User: My target is a DUF2442 domain-containing protein from Comamonas: MKVVARKVFPEVRLPAGETDVFDIRRTGASLEIVVKNLVDDTVTLHISFPHYEALLETDEGNHSAYWCSGQFKDGIVYEIAAGGLLSREQAMPGLLTSAAALPDVREWFIATCGCCVTVVSSTQPSYQLHTQR

The starting binder is a nanobody: QVQLVESGGGSVQPGGSLRLSCVVSGYTSSNYAVGWFRQVPGKGLEWVSGIKWDDGRTYYADSVKGRFTISQDNAKNTVYLQMNSLKPEDTAMYYCAASKYSSLSPGAFAYWGKGTQVTVSS

Modelled complex:
Amino acid sequence: MKVVARKVFPEVRLPAGETDVFDIRRTGASLEIVVKNLVDDTVTLHISFPHYEALLETDEGNHSAYWCSGQFKDGIVYEIAAGGLLSREQAMPGLLTSAAALPDVREWFIATCGCCVTVVSSTQPSYQLHTQR
Amino acid sequence: QVQLVESGGGSVQPGGSLRLSCVVSGYTSSNYAVGWFRQVPGKGLEWVSGIKWDDGRTYYADSVKGRFTISQDNAKNTVYLQMNSLKPEDTAMYYCAASKYSSLSPGAFAYWGKGTQVTVSS
């Protein structure tokens, strides 16, 4: 199955090639991913999930199938509608059997330099941009 | 004034081999990646392979895995793409590119060569 991705938060203007994951923070079931701007370190993007089923951090080079698709041009956060982890678990459950069956479960992908983060969740992410002195 | 110069393209029969070279100059940091992309006229760029310069880790598109090998020669500031078992669908203009911050994602590639043509035909 080929990758199908949609850009999320299109108003965010941090280019993927100039960002990195600074921090991944868990508080109980909630999750916050902090993305920093590598050229303006006063700017961070905070992506929050009220709840998550799975969290995977990978070296970005492991996503050659995504890079080949041409759908990851200028965004930071994407919804993976097909061809990702969740689609595989839905087609042939193994690791995420219960999560793959949840209504409204989706796969979210944060693309940065150095690493990428995949979040499986039935909750909608939100974001905040922070500028600090 | 980062420059990338490709060479080694040409015509070959199916099943044949070619080695592409990409000479990188003007880069002042070892924290970068080199990627190979290809394009058939009228179609978008396809990411083919990449290498992280500082540690030599290599990555491949599924369509070329097992047939193509990317490598580096630090002494010559050169990246190679050895292409074996070539197929007609590998026919394309091949570009090397370099990224800032050692990223392999297509959006991260800031510096591009002019390309070298590879033609695989009977």
């Amino acid at each position: 199955m080929k990758v199908v991705a949609r850009k999320v938060f299109p108003e965010v203007r941090l280019p993927a090639g100039e960002t990195d994951v600074f921090d991944i923070r868990r508080t109980g079931a909630s999750l916050e991913i902090v993305v920093k701007n590598l050229v303006d370190d006063t700017v961070t993007l905070h992506i929050s999930f009220p709840h998550y089923e799975a969290l995977l951090e990978t070296d970005e080079g492991n996503h050659s199938a995504y890079w080949c698709s041409g759908q990851f041009k200028d965004g930071i956060v994407y919804e993976i509608a097909a061809g990702g982890l969740l689609s595989r678990e839905q087609a042939m459950p193994g690791l995420l059997t219960s999560a793959a069956a949840l209504p409204d479960v989706r796969e979210w992908f944060i693309a940065t330099c150095g690493c990428c983060v995949t979040v499986v969740s039935s909750t909608q992410p939100s974001y905040q941009l922070h500028t600090q002195r | 004034q980062v420059q990338l110069v490709e060479s080694g393209g040409g015509s070959v029969q199916p099943g044949g081999s070619l080695r592409l070279s990409c000479v990188v100059s003007g880069y002042t940091s070892s924290n970068y990646a080199v990627g190979w992309f290809r394009q058939v006229p009228g179609k978008g760029l396809e990411w083919v392979s990449g290498i992280k310069w500082d540690d030599g880790r290599t990555y491949y598109a599924d369509s070329v895995k097992g047939r193509f090998t990317i490598s580096q020669d630090n002494a010559k500031n050169t990246v190679y793409l050895q292409m074996n078992s070539l197929k007609p669908e590998d026919t394309a203009m091949y570009y090397c590119a370099a990224s800032k911050y050692s990223s392999l994602s297509p959006g991260a590639f800031a510096y591009w060569g002019k390309g070298t043509q590879v033609t695989v035909s009977s």

Where do they meet?

Advisor: The structures and binding effects here all come from computation, and none is an experimental finding. Numbering runs sequentially along each chain, without an antibody scheme.

The site combines the target's acidic Glu18, Asp59 and Glu60 with nonpolar surface at Leu38, Trp67 and Cys113. In the binder's CDR2, Lys52, Arg57 and Tyr59 gather around target Asp59. CDR3 pairs Lys100 with target Glu18 and extends across Leu38, Cys113, Glu60 and Trp67, while framework residues Trp47 and Tyr60 meet the target's helical stretch around Ser64.

User: What does tyrosine in place of the binder's Arg57 do to complex formation?

Advisor: Complex formation is predicted to be disfavoured. Arg57 in CDR2 forms a salt bridge with target Asp59, which a neutral ring cannot reproduce. That loss may be the cause, though the mutant has no reliable pose to inspect. The starting design remains the running best.

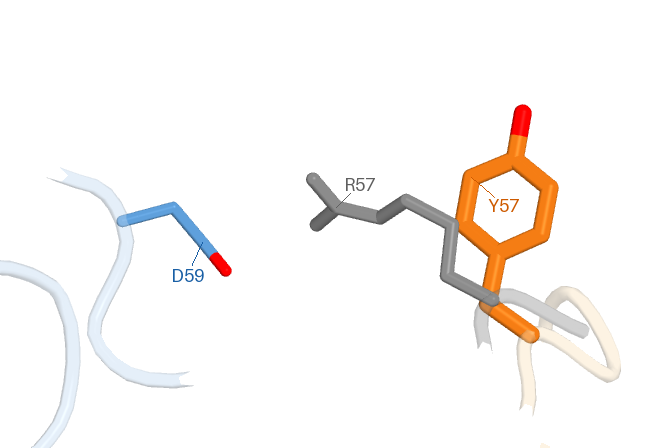
Tyrosine in place of Arg57 beside target Asp59, with the old side chain gray, the new one orange and the target's residues blue. Dashes in these pictures mark polar contacts in a single prediction; the description keeps to bonds found in a majority of the models.

User: Does arginine in place of Tyr101 disrupt the binder's association with the target?

Advisor: No, predicted association is about the same. This CDR3 tyrosine lies against target Glu18, Leu38 and Cys113. Arginine keeps Leu38 and makes a salt bridge to Glu18, but loses Cys113, and binder Leu104 stops packing against target Glu60. The gain and losses may cancel, and tyrosine stays.

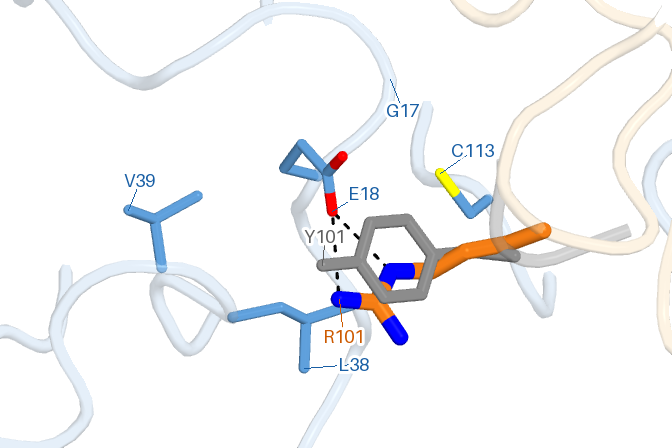
Arginine in place of Tyr101, with target Glu18, Leu38 and Cys113.

User: Is the mutant with histidine in place of Lys52 a poorer binder than the running best?

Advisor: Yes, it is predicted to be far poorer. Lys52 in CDR2 forms salt bridges with both Asp59 and Glu60 of the target. Histidine is shorter and mostly uncharged, so it probably cannot serve that acidic pair. The mutant cannot be placed with confidence.

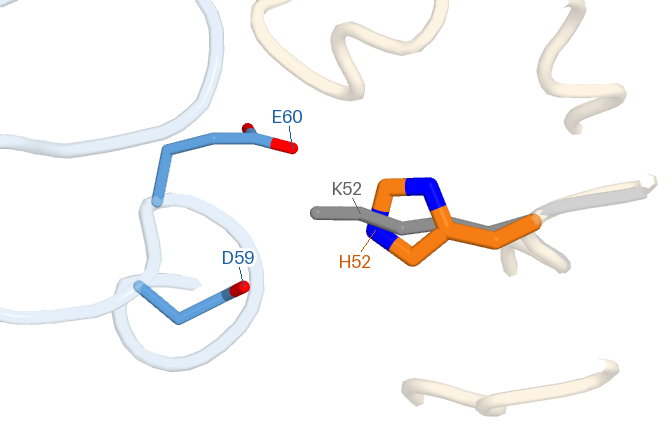
Histidine in place of Lys52, laid onto the earlier design's pose, with target Asp59 and Glu60.

User: Predict how methionine in place of the binder's Ser105 affects complex formation.

Advisor: Complex formation is predicted to be strongly favoured. Serine in this CDR3 position touches target Trp67 and has a backbone hydrogen bond to Glu60. Methionine keeps both and also reaches target Ala111, Thr112 and Cys113, suggesting that its long nonpolar chain fills space serine leaves empty. Nearby, binder Ser103 gains a hydrogen bond to the backbone of target Cys113, while binder Leu104 loses its packing against Glu60. This mutant becomes the running best.

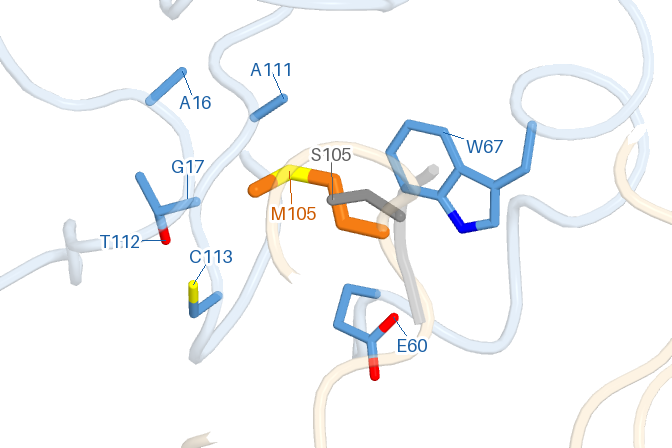
Methionine in place of Ser105, with target Glu60, Trp67, Ala111, Thr112 and Cys113.

User: Does aspartate in place of that new Met105 disrupt association?

Advisor: Yes, association is predicted to be severely disrupted, and no trustworthy pose emerges. Aspartate would put a short, charged group where methionine lies against target Trp67 and Ala111. Lost packing and the cost of burying a charge are likely reasons.

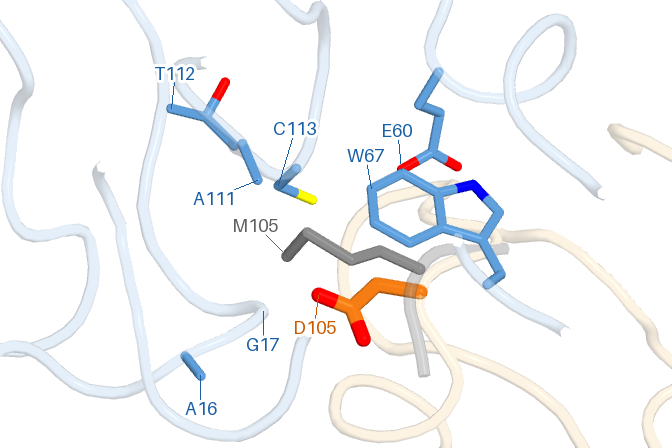
Aspartate in place of Met105, with target Glu60, Trp67 and Ala111.

User: Is the mutant with valine in place of Met105 a poorer binder?

Advisor: Yes, it is computed to be poorer. Valine touches target Glu60 and Trp67, but the contacts with Ala111, Thr112 and Cys113 disappear, as does the backbone hydrogen bond. Being nonpolar seems insufficient without methionine's reach.

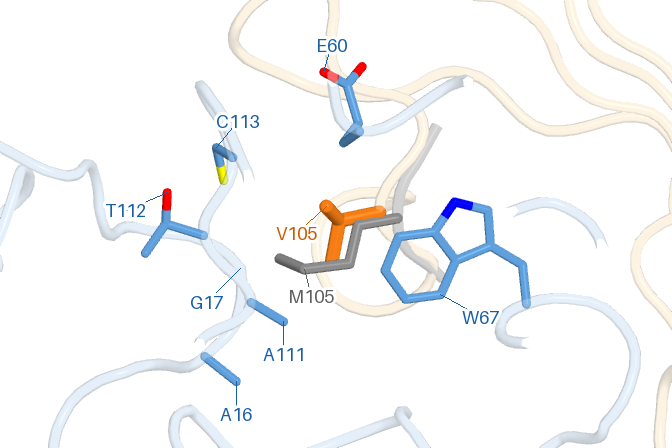
Valine in place of Met105, with target Glu60, Trp67, Ala111, Thr112 and Cys113.

User: What is the effect on complex formation of aspartate in place of the binder's Gly107?

Advisor: Complex formation is predicted to be favoured. This CDR3 glycine only grazes target Gly17 and Lys73. Aspartate rests against Ala16 and Lys73 and hydrogen bonds to the backbone of target Asp74. These additions apparently outweigh having Asp74's negative charge close by. The running best now carries Met105 and Asp107.

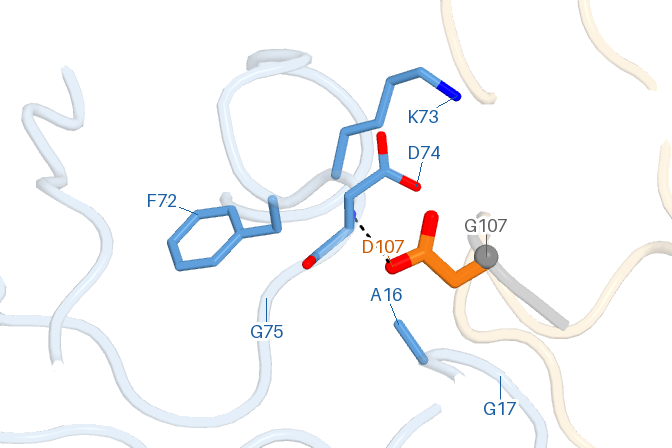
Aspartate in place of Gly107, with target Ala16, Gly17, Lys73 and Asp74.

User: Does phenylalanine in place of Met105 disrupt the binder's association?

Advisor: Yes, predicted association is disrupted. Phenylalanine retains methionine's contacts with target Trp67, Ala111, Thr112 and Cys113 and adds Gly17, so the contacts alone do not explain the decline. A rigid ring may fit less comfortably than a flexible chain. Methionine stays.

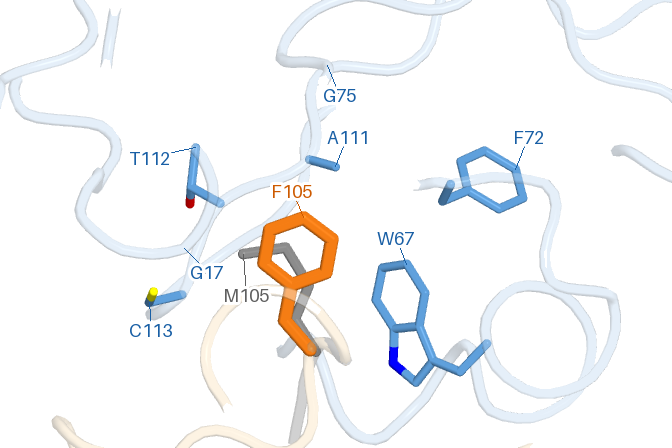
Phenylalanine in place of Met105, with target Gly17, Trp67, Ala111, Thr112 and Cys113.

User: Does tyrosine in place of Ser103 make a poorer binder than the running best?

Advisor: Yes, a far poorer one is predicted. Ser103 in CDR3 sits against target Cys113 and hydrogen bonds to its backbone. Tyrosine touches Cys113 and Gly114 but lacks that bond. Binder Tyr101 also loses its contact with Cys113 and the hydrogen bond it makes to target Glu18 in the running best, so the added bulk may displace this part of the loop.

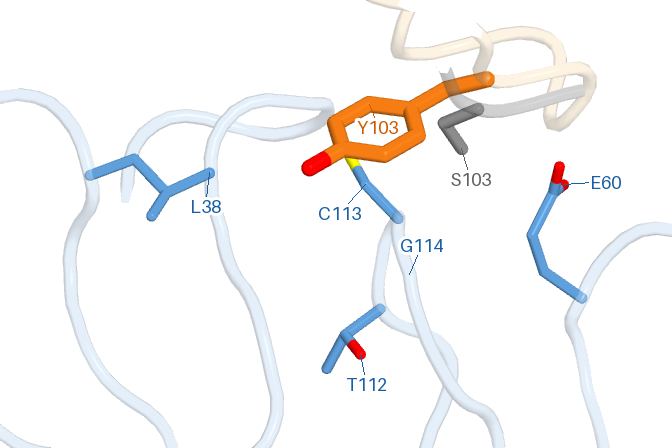
Tyrosine in place of Ser103, with target Leu38, Cys113 and Gly114.

User: Predict the outcome for complex formation with tryptophan in place of the binder's Tyr101.

Advisor: The mutation is predicted to leave complex formation essentially unaffected. Tryptophan still covers target Leu38 and Cys113 but gives up the packing and hydrogen bond with Glu18. Either those contribute little or the larger ring compensates. The running best is unchanged.

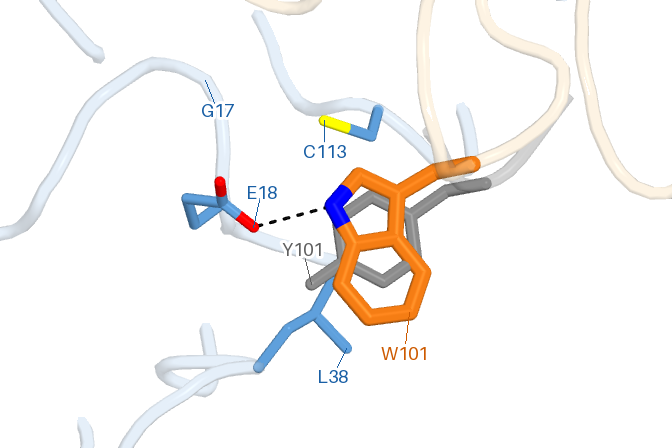
Tryptophan in place of Tyr101, with target Glu18, Leu38 and Cys113.

User: With Met105 and Asp107 now in the binder, does arginine in place of Tyr101 disrupt association?

Advisor: No, association is again predicted to be about the same. A salt bridge to target Glu18 replaces the hydrogen bond, the Leu38 contact remains and the Cys113 contact goes. Arginine's long aliphatic stem plausibly stands in for part of the ring.

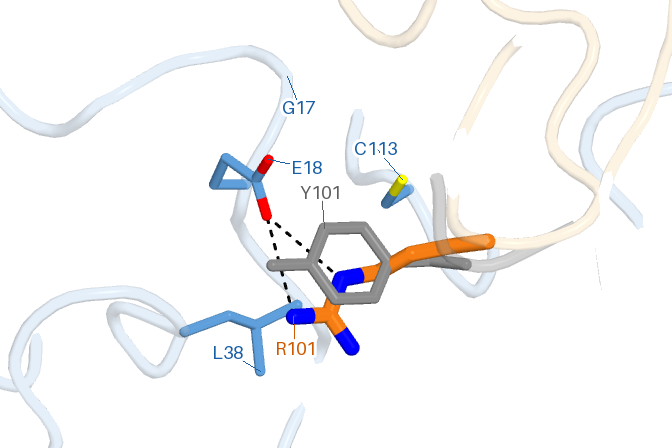
Arginine in place of Tyr101, with target Gly17, Glu18, Leu38 and Cys113.

User: Is the mutant with phenylalanine in place of Tyr101 a poorer binder?

Advisor: No, it is modelled as roughly equivalent. Removing the hydroxyl removes the hydrogen bond to target Glu18, while the ring still meets Glu18, Leu38 and Cys113. This suggests the bond adds little. Tyrosine is retained.

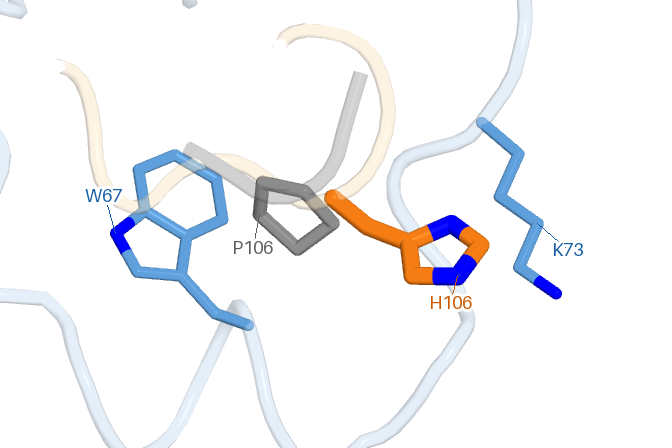
Phenylalanine in place of Tyr101, with target Glu18, Leu38 and Cys113.

User: How does complex formation respond to histidine in place of the binder's Pro106?

Advisor: Complex formation is predicted to be disfavoured. Pro106 in CDR3 rests on target Trp67, whereas histidine contacts Lys73 instead. Binder Leu104 regains its packing against target Glu60, apparently too little to compensate. Proline may matter both for lying against the aromatic ring and for stiffening the loop.

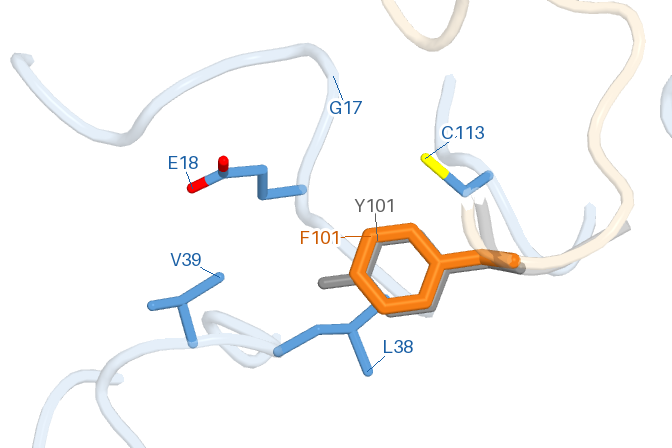
Histidine in place of Pro106, with target Trp67 and Lys73.

User: Does tyrosine in place of Ser102 disrupt the binder's association?

Advisor: No, association is expected to be largely unaffected. Either residue at this CDR3 position only brushes target Glu60, so the ring finds little to engage. Binder Tyr101 loses its hydrogen bond to target Glu18, again with no evident cost. Serine stays.

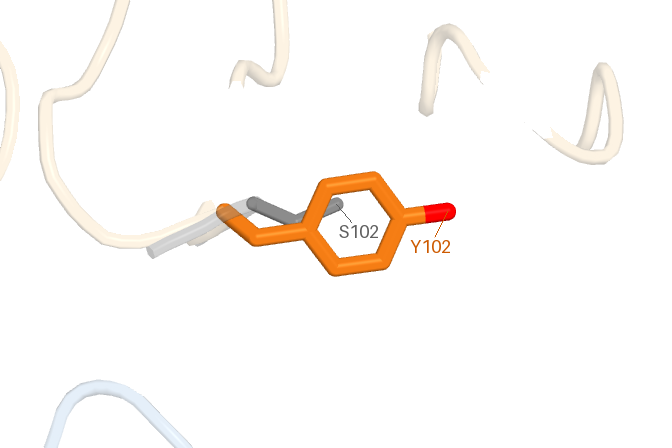
Tyrosine in place of Ser102, with no target residue close enough to draw.

User: Is the mutant with aspartate in place of Ser102 a poorer binder?

Advisor: No, it is predicted to bind about equally well. Like serine, aspartate makes only glancing contact with target Glu60, so its charge is probably too far from the acidic surface to matter. The mutation is not carried forward.

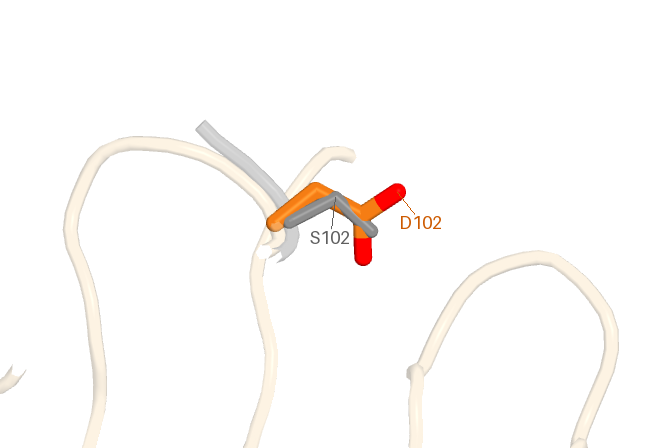
Aspartate in place of Ser102, with no target residue near enough to be shown.

User: Predict what aspartate in place of the binder's Lys52 does to complex formation.

Advisor: Complex formation is predicted to be strongly disfavoured, with no dependable pose for the mutant. Reversing the charge would remove the salt bridges to target Asp59 and Glu60 and probably introduce repulsion. Together with the histidine mutant, this points to a need for a long, positive side chain.

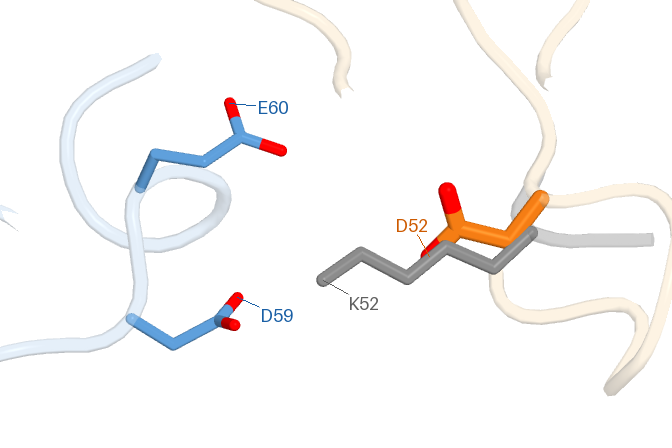
Aspartate in place of Lys52, with target Asp59 and Glu60.

User: Does aspartate in place of Leu104 disrupt the binder's association?

Advisor: Yes, severe disruption is predicted. Leu104 in CDR3 lies against target Gly61 and has a backbone hydrogen bond to Glu60. The mutant's placement is uncertain, but aspartate would exchange nonpolar cover for a negative charge beside Glu60, a likely source of repulsion. Leucine stays.

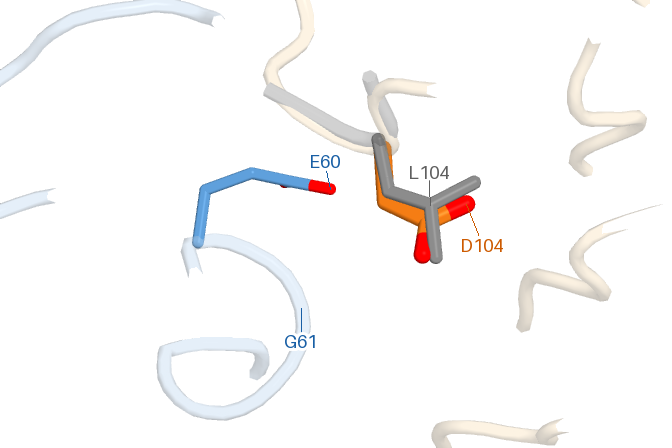
Aspartate in place of Leu104, with target Glu60 and Gly61.

User: Which design is best overall?

Advisor: It has methionine in place of Ser105 and aspartate in place of Gly107: QVQLVESGGGSVQPGGSLRLSCVVSGYTSSNYAVGWFRQVPGKGLEWVSGIKWDDGRTYYADSVKGRFTISQDNAKNTVYLQMNSLKPEDTAMYYCAASKYSSLMPDAFAYWGKGTQVTVSS

It is predicted to bind far better than the starting nanobody, with moderate confidence in the modelled interface.

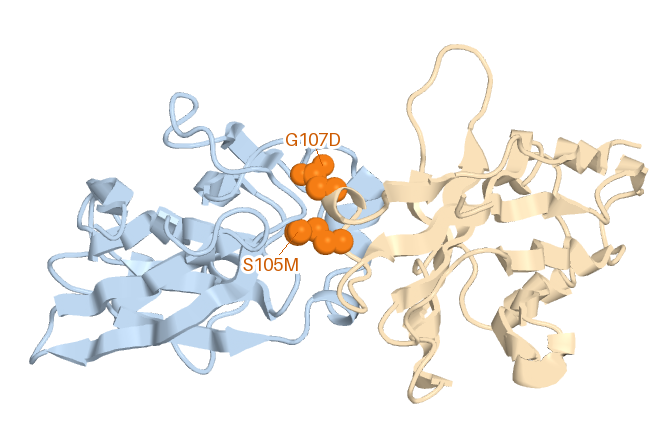
The final complex, with the target pale blue, the binder pale orange and the side chains that differ from the start as orange spheres.

User: What does this target want from a binder?

Advisor: The predictions favour positive charge facing the target's Asp59 and Glu60, above all from binder Lys52. Arg57 is also preferred to tyrosine, although its salt bridge is not among the final contacts.

In CDR3 they favour a long, flexible, nonpolar Met105 spanning target Trp67 and Ala111 through Cys113, flanked by Leu104 and Pro106. They also favour a small hydrogen-bonding Ser103 and an Asp107 that reaches the target's backbone at Asp74. Binder position 101 accepts aromatic rings or arginine, all of which touch target Leu38, and position 102 tolerates both substitutions tried. Binder Trp47, Tyr59, Tyr60 and Lys100 keep their contacts, but their importance is untested.

The predictions argue against acidic side chains at binder positions 52, 104 and 105, histidine at 52 or 106, a bulky ring at 103, and a short side chain or rigid ring at 105.